Recognition of Oryzias cystatin-B by an antibody Fv

A tyrosine in a loop near the C terminus of Oryzias cystatin-B was the landmark of this site, offering a ring for packing and a hydroxyl for hydrogen bonding. No binding measurements enter this account; the structures and outcomes were all predicted.

Target: LKCKRGLTETRVANEDIQKICNLVKDRAEEMAGKRFDLFGAISYRSQVVAGIMYYIKVRTVIGKENFVHIEVFEDLEGNTELVKIQDGHKYPDPIEPL

Starting Fv: VH: QVQLQESGPGLVKPSETLSLTCTVSGFSVSNNILHWVRQAPGKGLEWLGVIAGKIFRFYNTPFTSRLTISVDTSKNQFSLKLSSVTAADTAVYYCAREEDFALAHWGQGTLVTVSS VL: EIVLTQSPDFQSVTPKEKVTITCRASQSVSKYLHWYQQKPDQSPKLLIKHASQLLSGIPSRFSGSGSGTDFTLTINSLEAEDAATYYCQQSIDLPFTFGQGTKLEIK

Modelled complex:
């Protein structure tokens, strides 16, 4: 699969990325239909699209499938929206927007 | 060039806290995924935990109540504290850097003996 | 937690012979199985990542194969310097886990 233009390489998450995860955790649980005992950001990619789209690998505690990938849009005013959640991921799964 | 080096006291008394520091060069602790691994004398390798980006921490199950991994960005170091140690915690302790999901770079290891 | 079981635990081998070490995972780890070499009083050294990718500077007599649950490390034409303990390790999940090790000695 080809890499999209303007999409960064994978970077290690930081405090700002964890803050984004914290803001969307409840909505992520709603969309996944599950409770997450852990919601820790490990790594991410980003893309400038009239705001910033973040694609984040998040560690959760769900049976065998302990990771989710989330897509979060941050608009130019700093508002955040959880766009998509993809559960069932493994630690080394690459971060690839769908 | 990437280098990691463990340091700390070689002898710790039972019930006290084992404290080790890994000093790194050739990369920043704040932008990397860093691990602690130990090896009891004559035994295999045991994974202890990981820290990523100063914030994310994940500890192996037996150590969740006793282990703390932290970062000092100004010194480019990360550290391990293991509380309430017993003789079973006697081991060589290694710090390691993850690259491409494998532990590609290791420190030389430091022996810690827990003894009265 | 994913358990990795290596076989054999110990093997005494003659130089120039082919050596095969296996690692079996309790559940699929896809290709995220890595091999390390540890000589006495030294740190582990990454030999092979992602089941079969040889690291730069590692002799070509080392090779790895497998996917899923069954993996093999092969040393073609063993040399004396290859006497060491070998570990497999998975990174498909946290916590990372290691096999128990395979000690290789030269006859």
């Amino acid at each position: 699969l080809k890499c999209k233009r303007g999409l960064t390489e994978t970077r290690v998450a930081n405090e700002d990325i964890q803050k984004i995860c914290n803001l969307v955790k409840d909505r992520a649980e709603e969309m996944a239909g599950k409770r997450f005992d852990l919601f820790g950001a490990i790594s991410y990619r980003s893309q400038v699209v009239a705001g910033i789209m973040y694609y984040i690998k998040v560690r959760t505690v769900i049976g065998k499938e302990n990771f989710v990938h989330i897509e979060v849009f941050e608009d130019l005013e700093g508002n955040t929206e959880l766009v998509k959640i993809q559960d069932g991921h493994k630690y080394p799964d690459p971060i690839e927007p769908l | 060039q990437v280098q990691l080096q463990e340091s700390g006291p070689g002898l710790v008394k039972p019930s006290e806290t084992l404290s080790l520091t890994c000093t790194v060069s050739g990369f920043s602790v704040s932008n990397n995924i860093l691990h602690w691994v130990r090896q009891a004398p004559g035994k295999g390798l045991e994974w202890l935990g990981v820290i990523a980006g100063k914030i994310f921490r994940f500890y192996n199950t037996p150590f969740t109540s006793r282990l703390t991994i932290s970062v000092d960005t100004s010194k480019n170091q990360f550290s391990l504290k293991l509380s309430s140690v017993t003789a079973a915690d006697t081991a060589v302790y290694y710090c390691a850097r993850e690259e491409d999901f494998a532990l590609a770079h290791w420190g030389q290891g430091t022996l810690v003996t827990v003894s009265s | 937690e994913i358990v990795l079981t290596q076989s054999p635990d110990f093997q005494s081998v003659t130089p120039k012979e082919k050596v095969t070490i296996t690692c079996r995972a309790s559940q699929s780890v896809s290709k995220y199985l890595h091999w390390y070499q540890q000589k006495p009083d030294q740190s582990p050294k990454l030999l092979i990542k992602h089941a079969s990718q040889l690291l730069s500077g590692i002799p070509s007599r080392f090779s790895g194969s497998g996917s899923g649950t069954d993996f093999t490390l092969t040393i073609n034409s063993l040399e004396a310097e290859d006497a060491a303990t070998y570990y497999c390790q998975q990174s498909i999940d946290l916590p990372f886990t290691f096999g128990q090790g395979t000690k290789l000695e030269i006859k």

Heavy- and light-chain residues carry the prefixes H: and L:, and target residues carry none. Numbering is sequential along each chain rather than by an antibody scheme.

At the start, the tyrosine, Y91, was surrounded by H:F101, L:L94 and L:F96 and hydrogen-bonded to H:E98. Its neighbour P92 lay against H:F101, L:Y32 and L:I92. On the target's strands, H:F56 covered G40, I42 and R59. Each variant was compared with its parent, the best design at that point.

L:P95A, in CDR-L3, ranked higher and became the parent. Neither proline nor alanine made a steady target contact, but in CDR-H2, H:A52 now met I42 and H:F56 reached A41. Removing the proline ring frees the backbone, so the benefit may have come from a change in how the Fv was seated.

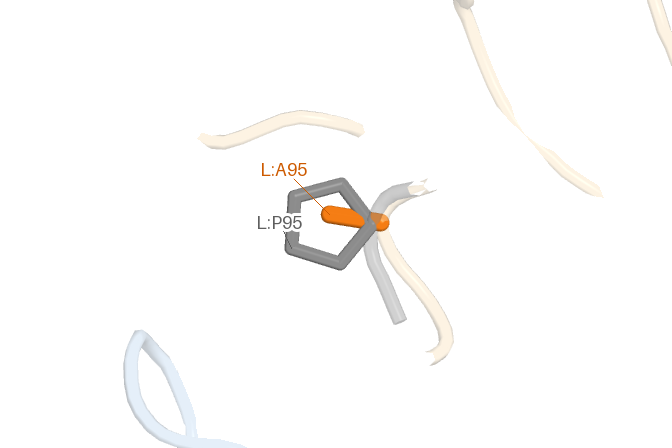
L:P95A, with the old side chain gray and the new one orange; target residues, blue in close-ups, are too distant to appear here. Throughout, dashed lines are the polar contacts of just the one model drawn; the description keeps to bonds found in a majority of the models.

With L:D93N+L:L94M, also in CDR-L3, predicted affinity increased, and both mutations were kept. The aspartate had formed a salt bridge with R59 but sat near the like charge of E65. Neutral asparagine gave up the bridge and stayed against E65, presumably without the repulsion. Methionine retained leucine's contacts with F67 and Y91 and extended to I42, while the backbones of L:M94 and L:A95 hydrogen-bonded to E65. The heavy chain also adjusted: H:I33 met V12, H:F56 took over L38 from H:F58, and the contacts gained with L:P95A disappeared.

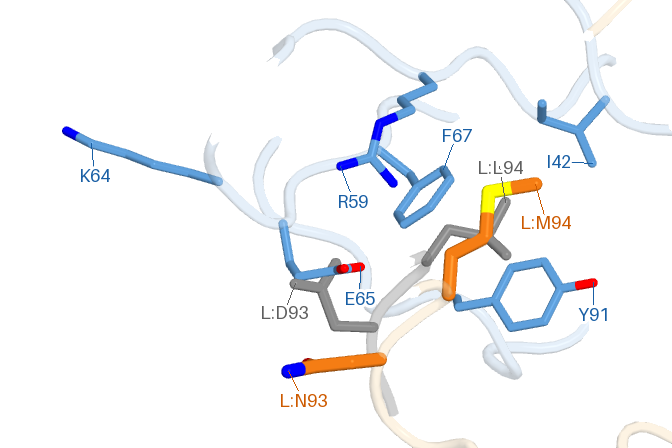
L:D93N+L:L94M among I42, R59, E65, F67 and Y91.

H:I33A+H:F58L+H:F101H+L:M94L was far inferior by the score. Alanine in CDR-H1 no longer reached V12, histidine in CDR-H3 held P92 but not Y91, and L:L94 kept only Y91. H:L58 still lay against R59, but H:F56 lost L38 and G40. Hydrophobic packing had thinned in several places at once, which probably explained the decline.

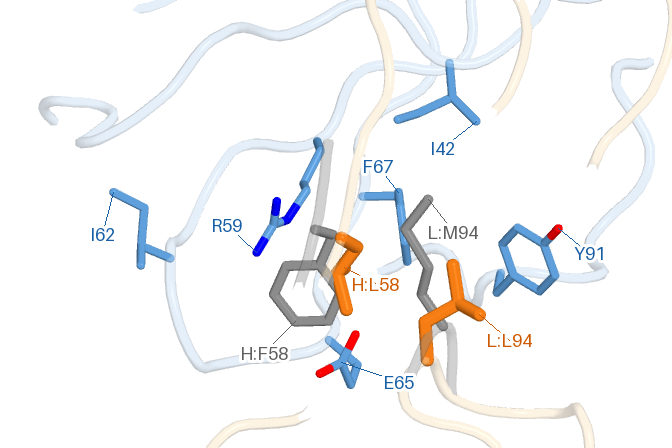
L:M94L and H:F58L with I42, R59, E65, F67 and Y91.

H:I33V+L:I92L ranked about level with the parent and was not adopted. Valine, one carbon shorter, only grazed V12 and Y91. Leucine in CDR-L3 preserved the packing against K90 and P92 and added a main-chain hydrogen bond with Y91. The mutations might have cancelled, or each might have mattered little.

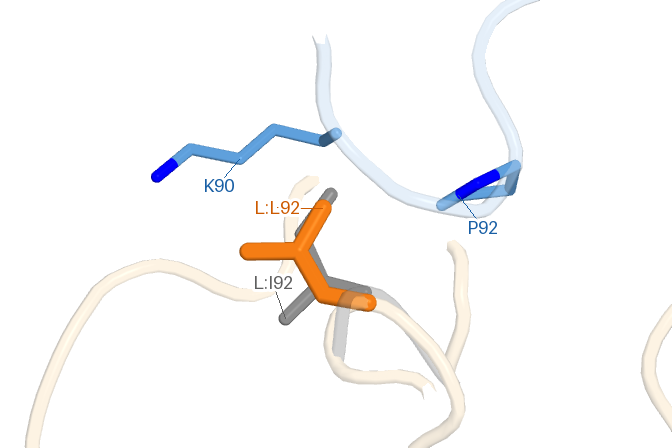
L:I92L beside K90 and P92.

L:I92L alone left predicted affinity essentially unchanged, and the parent stayed. The same packing and main-chain bond appeared, suggesting that K90 and P92 accepted either isomer and that H:I33V had cost little.

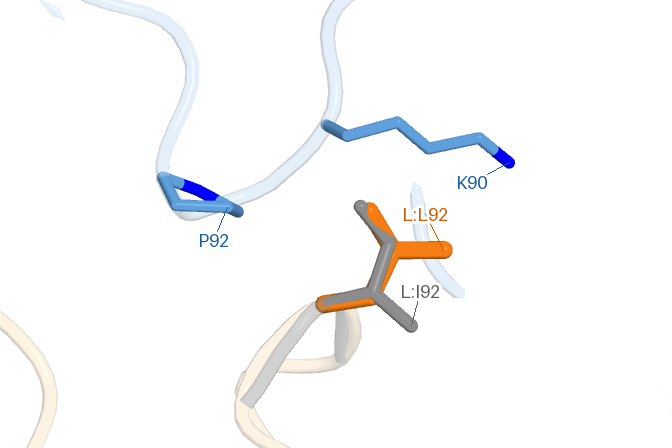
The single mutation L:I92L against K90 and P92.

H:N32Q+H:F101Y+L:M94V+L:A95P was much less likely to bind, by the model. No reliable pose emerged, so its contacts could not be read. In the parent, H:N32 had only brushed V12, whereas H:F101 and L:M94 both lay against Y91. Proline lacks an amide hydrogen and might have broken the backbone bond from L:A95 to E65, but no single cause could be assigned.

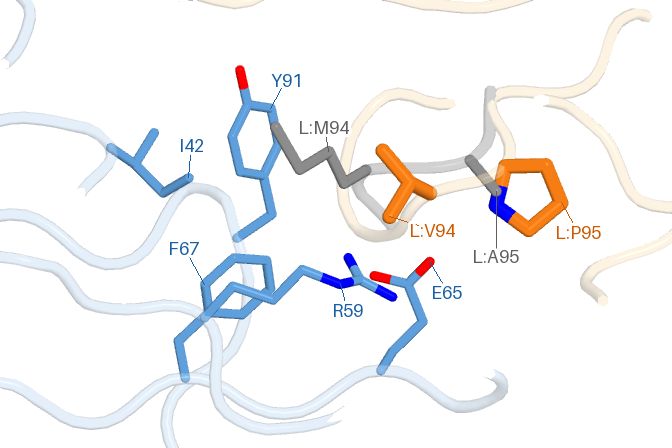
L:M94V and L:A95P laid onto the parent's pose, near I42, E65, F67 and Y91.

The predicted effect of H:F58N+L:S91T+L:I92V+L:N93G was strongly negative. This complex also could not be modelled with confidence. The mutations shrank the side chains that had met R59, K90, P92 and E65, and added a branch where L:S91 had skimmed Y91 and P92. Lost packing and a looser CDR-L3 were plausible causes.

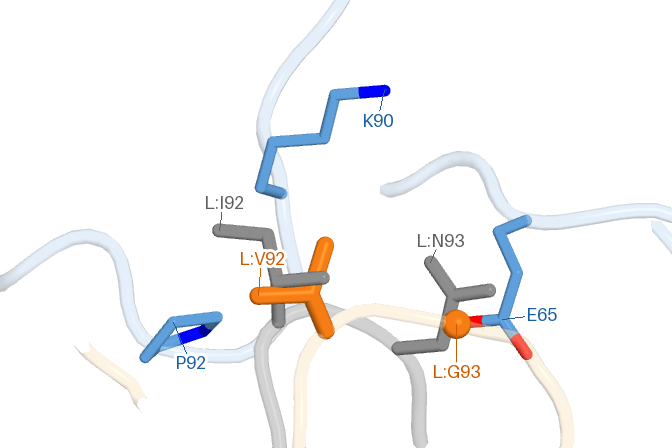
L:I92V and L:N93G superimposed on the parent's pose, with E65, K90 and P92.

H:I33T+H:G53Y+H:F56V+L:A95K ranked far lower. Its placement on the target was uncertain, leaving only the old contacts as a guide. Valine could hardly have spanned L38, G40, I42 and R59 as the H:F56 ring had. The variant also put a polar group at the V12 contact, bulk where glycine had approached V12 and A13, and lysine where the backbone had bonded to E65.

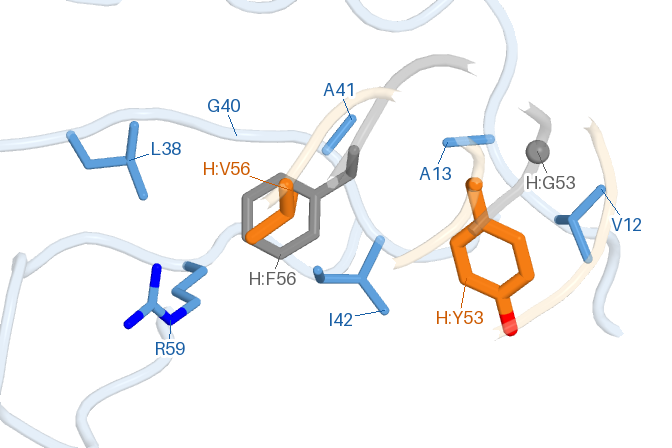
H:F56V and H:G53Y with V12, A13, L38, G40, I42 and R59.

H:N32S+H:F58Y+L:A95S+L:F96Y was roughly equivalent by the score and was set aside. H:Y58 added hydrogen bonds to R59 and the G63 backbone, and L:S95 added one to E65. H:S32 remained at the fringe of V12, and L:Y96 kept a ring against Y91. The new bonds perhaps only repaid the cost of taking hydroxyls out of water.

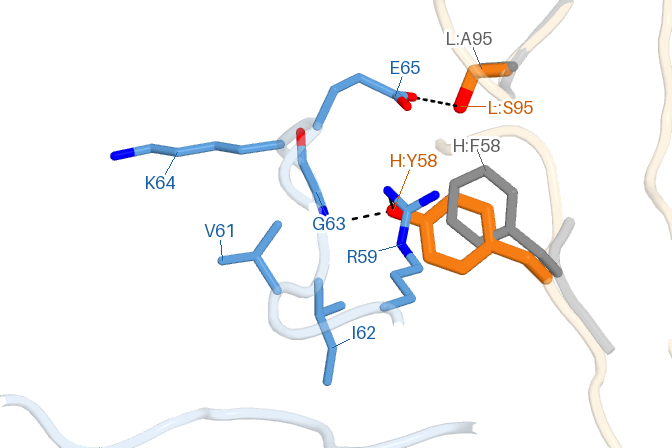
H:F58Y and L:A95S near R59, G63 and E65.

Predicted affinity decreased sharply with L:M94L alone. Leucine held Y91 but lost I42, F67 and the backbone bond to E65. Further away, H:I33 left V12, and H:F56 left L38 and G40. The long, unbranched methionine apparently fitted between the strands and Y91 in a way that helped seat both chains. This reversion could by itself have accounted for the earlier decline of the four-mutation variant containing it.

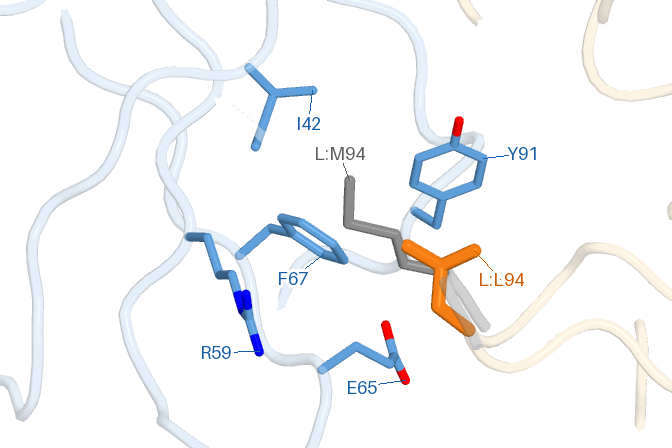
L:M94L among I42, R59, E65, F67 and Y91.

H:G53V, in CDR-H2, had a large negative predicted effect. Glycine had lightly touched V12 and A13, whereas valine found no stable contact. H:F58 gained E65, but H:F56 again lost L38 and G40. A residue branched so close to the backbone may have distorted the loop that presented this ring.

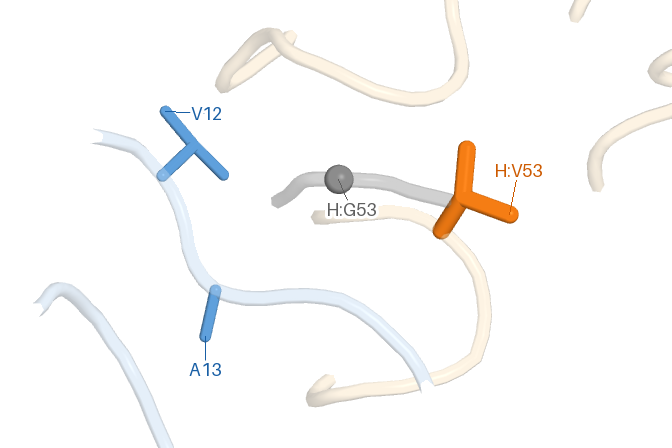
H:G53V beside V12 and A13.

H:G53F+H:I55V was inferior by the score. Phenylalanine found N14, but shortening H:I55 removed its packing against A13 and N14. The penalty was milder than for H:G53V, so side-chain size alone did not seem to explain the sensitivity of the glycine position.

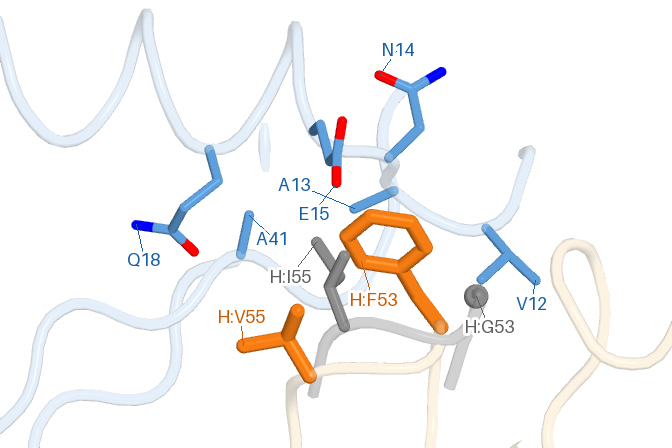
H:G53F+H:I55V with V12, A13, N14, E15 and Q18.

By the model, H:N31I+H:F58D+L:S91M+L:A95N was far less likely to bind. H:D58 formed a salt bridge with R59 and H:I55 reached Q18, while H:I31 and L:M91 stayed as marginal as the residues they replaced. However, L:N95 lost the backbone bond to E65, L:M94 lost I42, and H:F56 slipped off L38 and G40. The new charge pair apparently could not offset those losses.

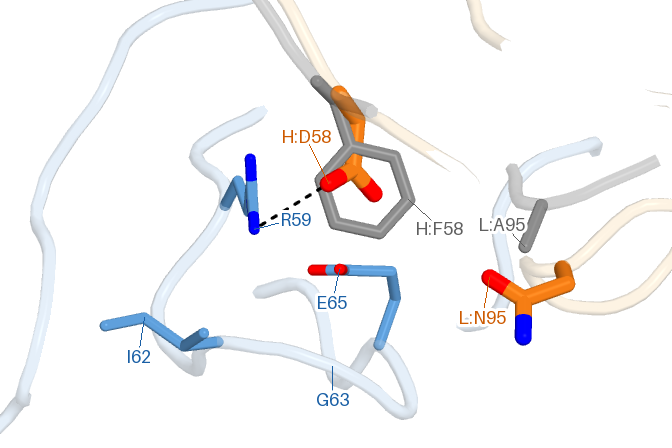
H:F58D and L:A95N near R59, I62, G63 and E65.

H:F58L+H:L103F+L:I92L+L:F96M was superior by the score and became the parent. H:L58 kept R59, and L:L92 kept K90 and P92. L:M96 touched Y91 more lightly than phenylalanine had, and H:F103 in CDR-H3, like the leucine before it, had no steady target contact. These contacts did not explain the gain; altered packing within the Fv was one possibility.

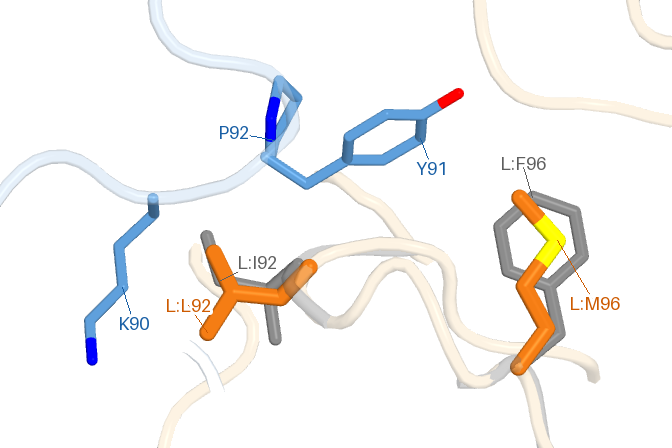
L:I92L and L:F96M beside K90, Y91 and P92.

H:A52S+H:K54D+L:L92V+L:M94V ranked lower than this parent. In CDR-H2, serine only brushed V12 and I42, and aspartate lost the lysine's faint contact with E15, possibly through charge repulsion. L:V92 still met K90 and P92. L:V94 held E65, F67 and Y91 but fell short of I42, and H:F56 again lost L38 and G40, a pattern resembling that of L:M94L.

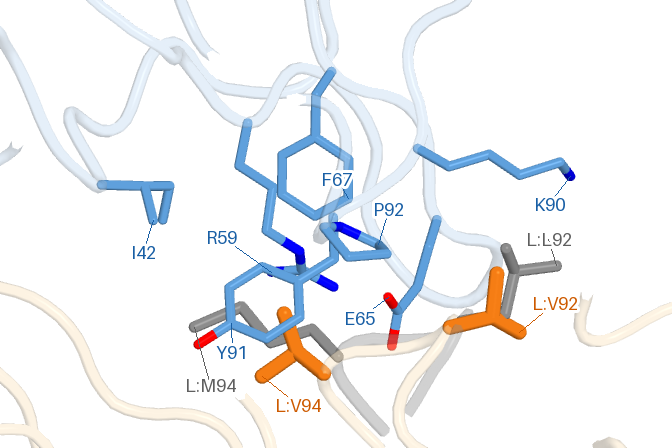
L:M94V and L:L92V with I42, E65, F67, K90, Y91 and P92.

The best design overall therefore carried H:F58L+H:L103F+L:I92L+L:D93N+L:L94M+L:P95A+L:F96M. It ranked far higher than the starting Fv, and its interface was predicted with confidence.

Final Fv: VH: QVQLQESGPGLVKPSETLSLTCTVSGFSVSNNILHWVRQAPGKGLEWLGVIAGKIFRLYNTPFTSRLTISVDTSKNQFSLKLSSVTAADTAVYYCAREEDFAFAHWGQGTLVTVSS VL: EIVLTQSPDFQSVTPKEKVTITCRASQSVSKYLHWYQQKPDQSPKLLIKHASQLLSGIPSRFSGSGSGTDFTLTINSLEAEDAATYYCQQSLNMAMTFGQGTKLEIK

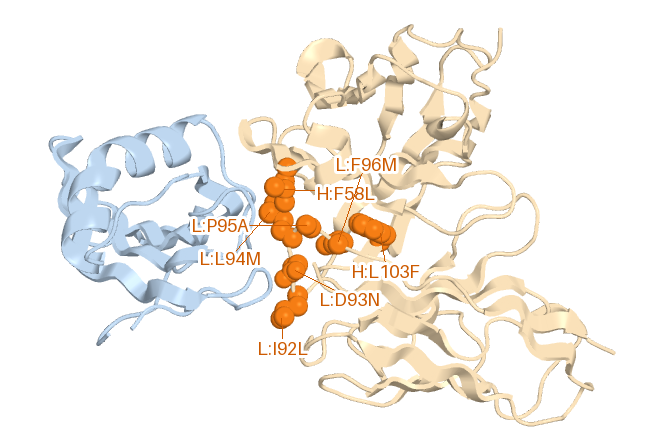
The final complex, with the target pale blue, the binder pale orange and the side chains that differ from the start as orange spheres.

The predictions favored a binder that enclosed Y91 and P92 while covering the neighbouring strands. The clearest preference was for methionine at L:94, touching I42, F67 and Y91 together. Around it, the best design had neutral L:N93 beside E65 and small L:A95 offering that residue a backbone hydrogen bond. Aromatic H:F101 and L:Y32, hydrogen-bonding H:E98 and an aliphatic residue at L:92 held the tyrosine loop. The H:F56 ring covered L38, G40, I42 and R59, and aliphatic H:I33 and H:I55 lined V12 to E15, although most of these roles were not tested singly.

The predictions disfavored leucine at L:94 and valine in place of H:G53, and no variant replacing that methionine or glycine matched its parent. Loss of the H:F56 contacts with L38 and G40 was a recurring warning sign. H:58 accepted leucine or an aromatic ring against R59, but variants that added hydrogen bonds or a salt bridge there brought no predicted gain.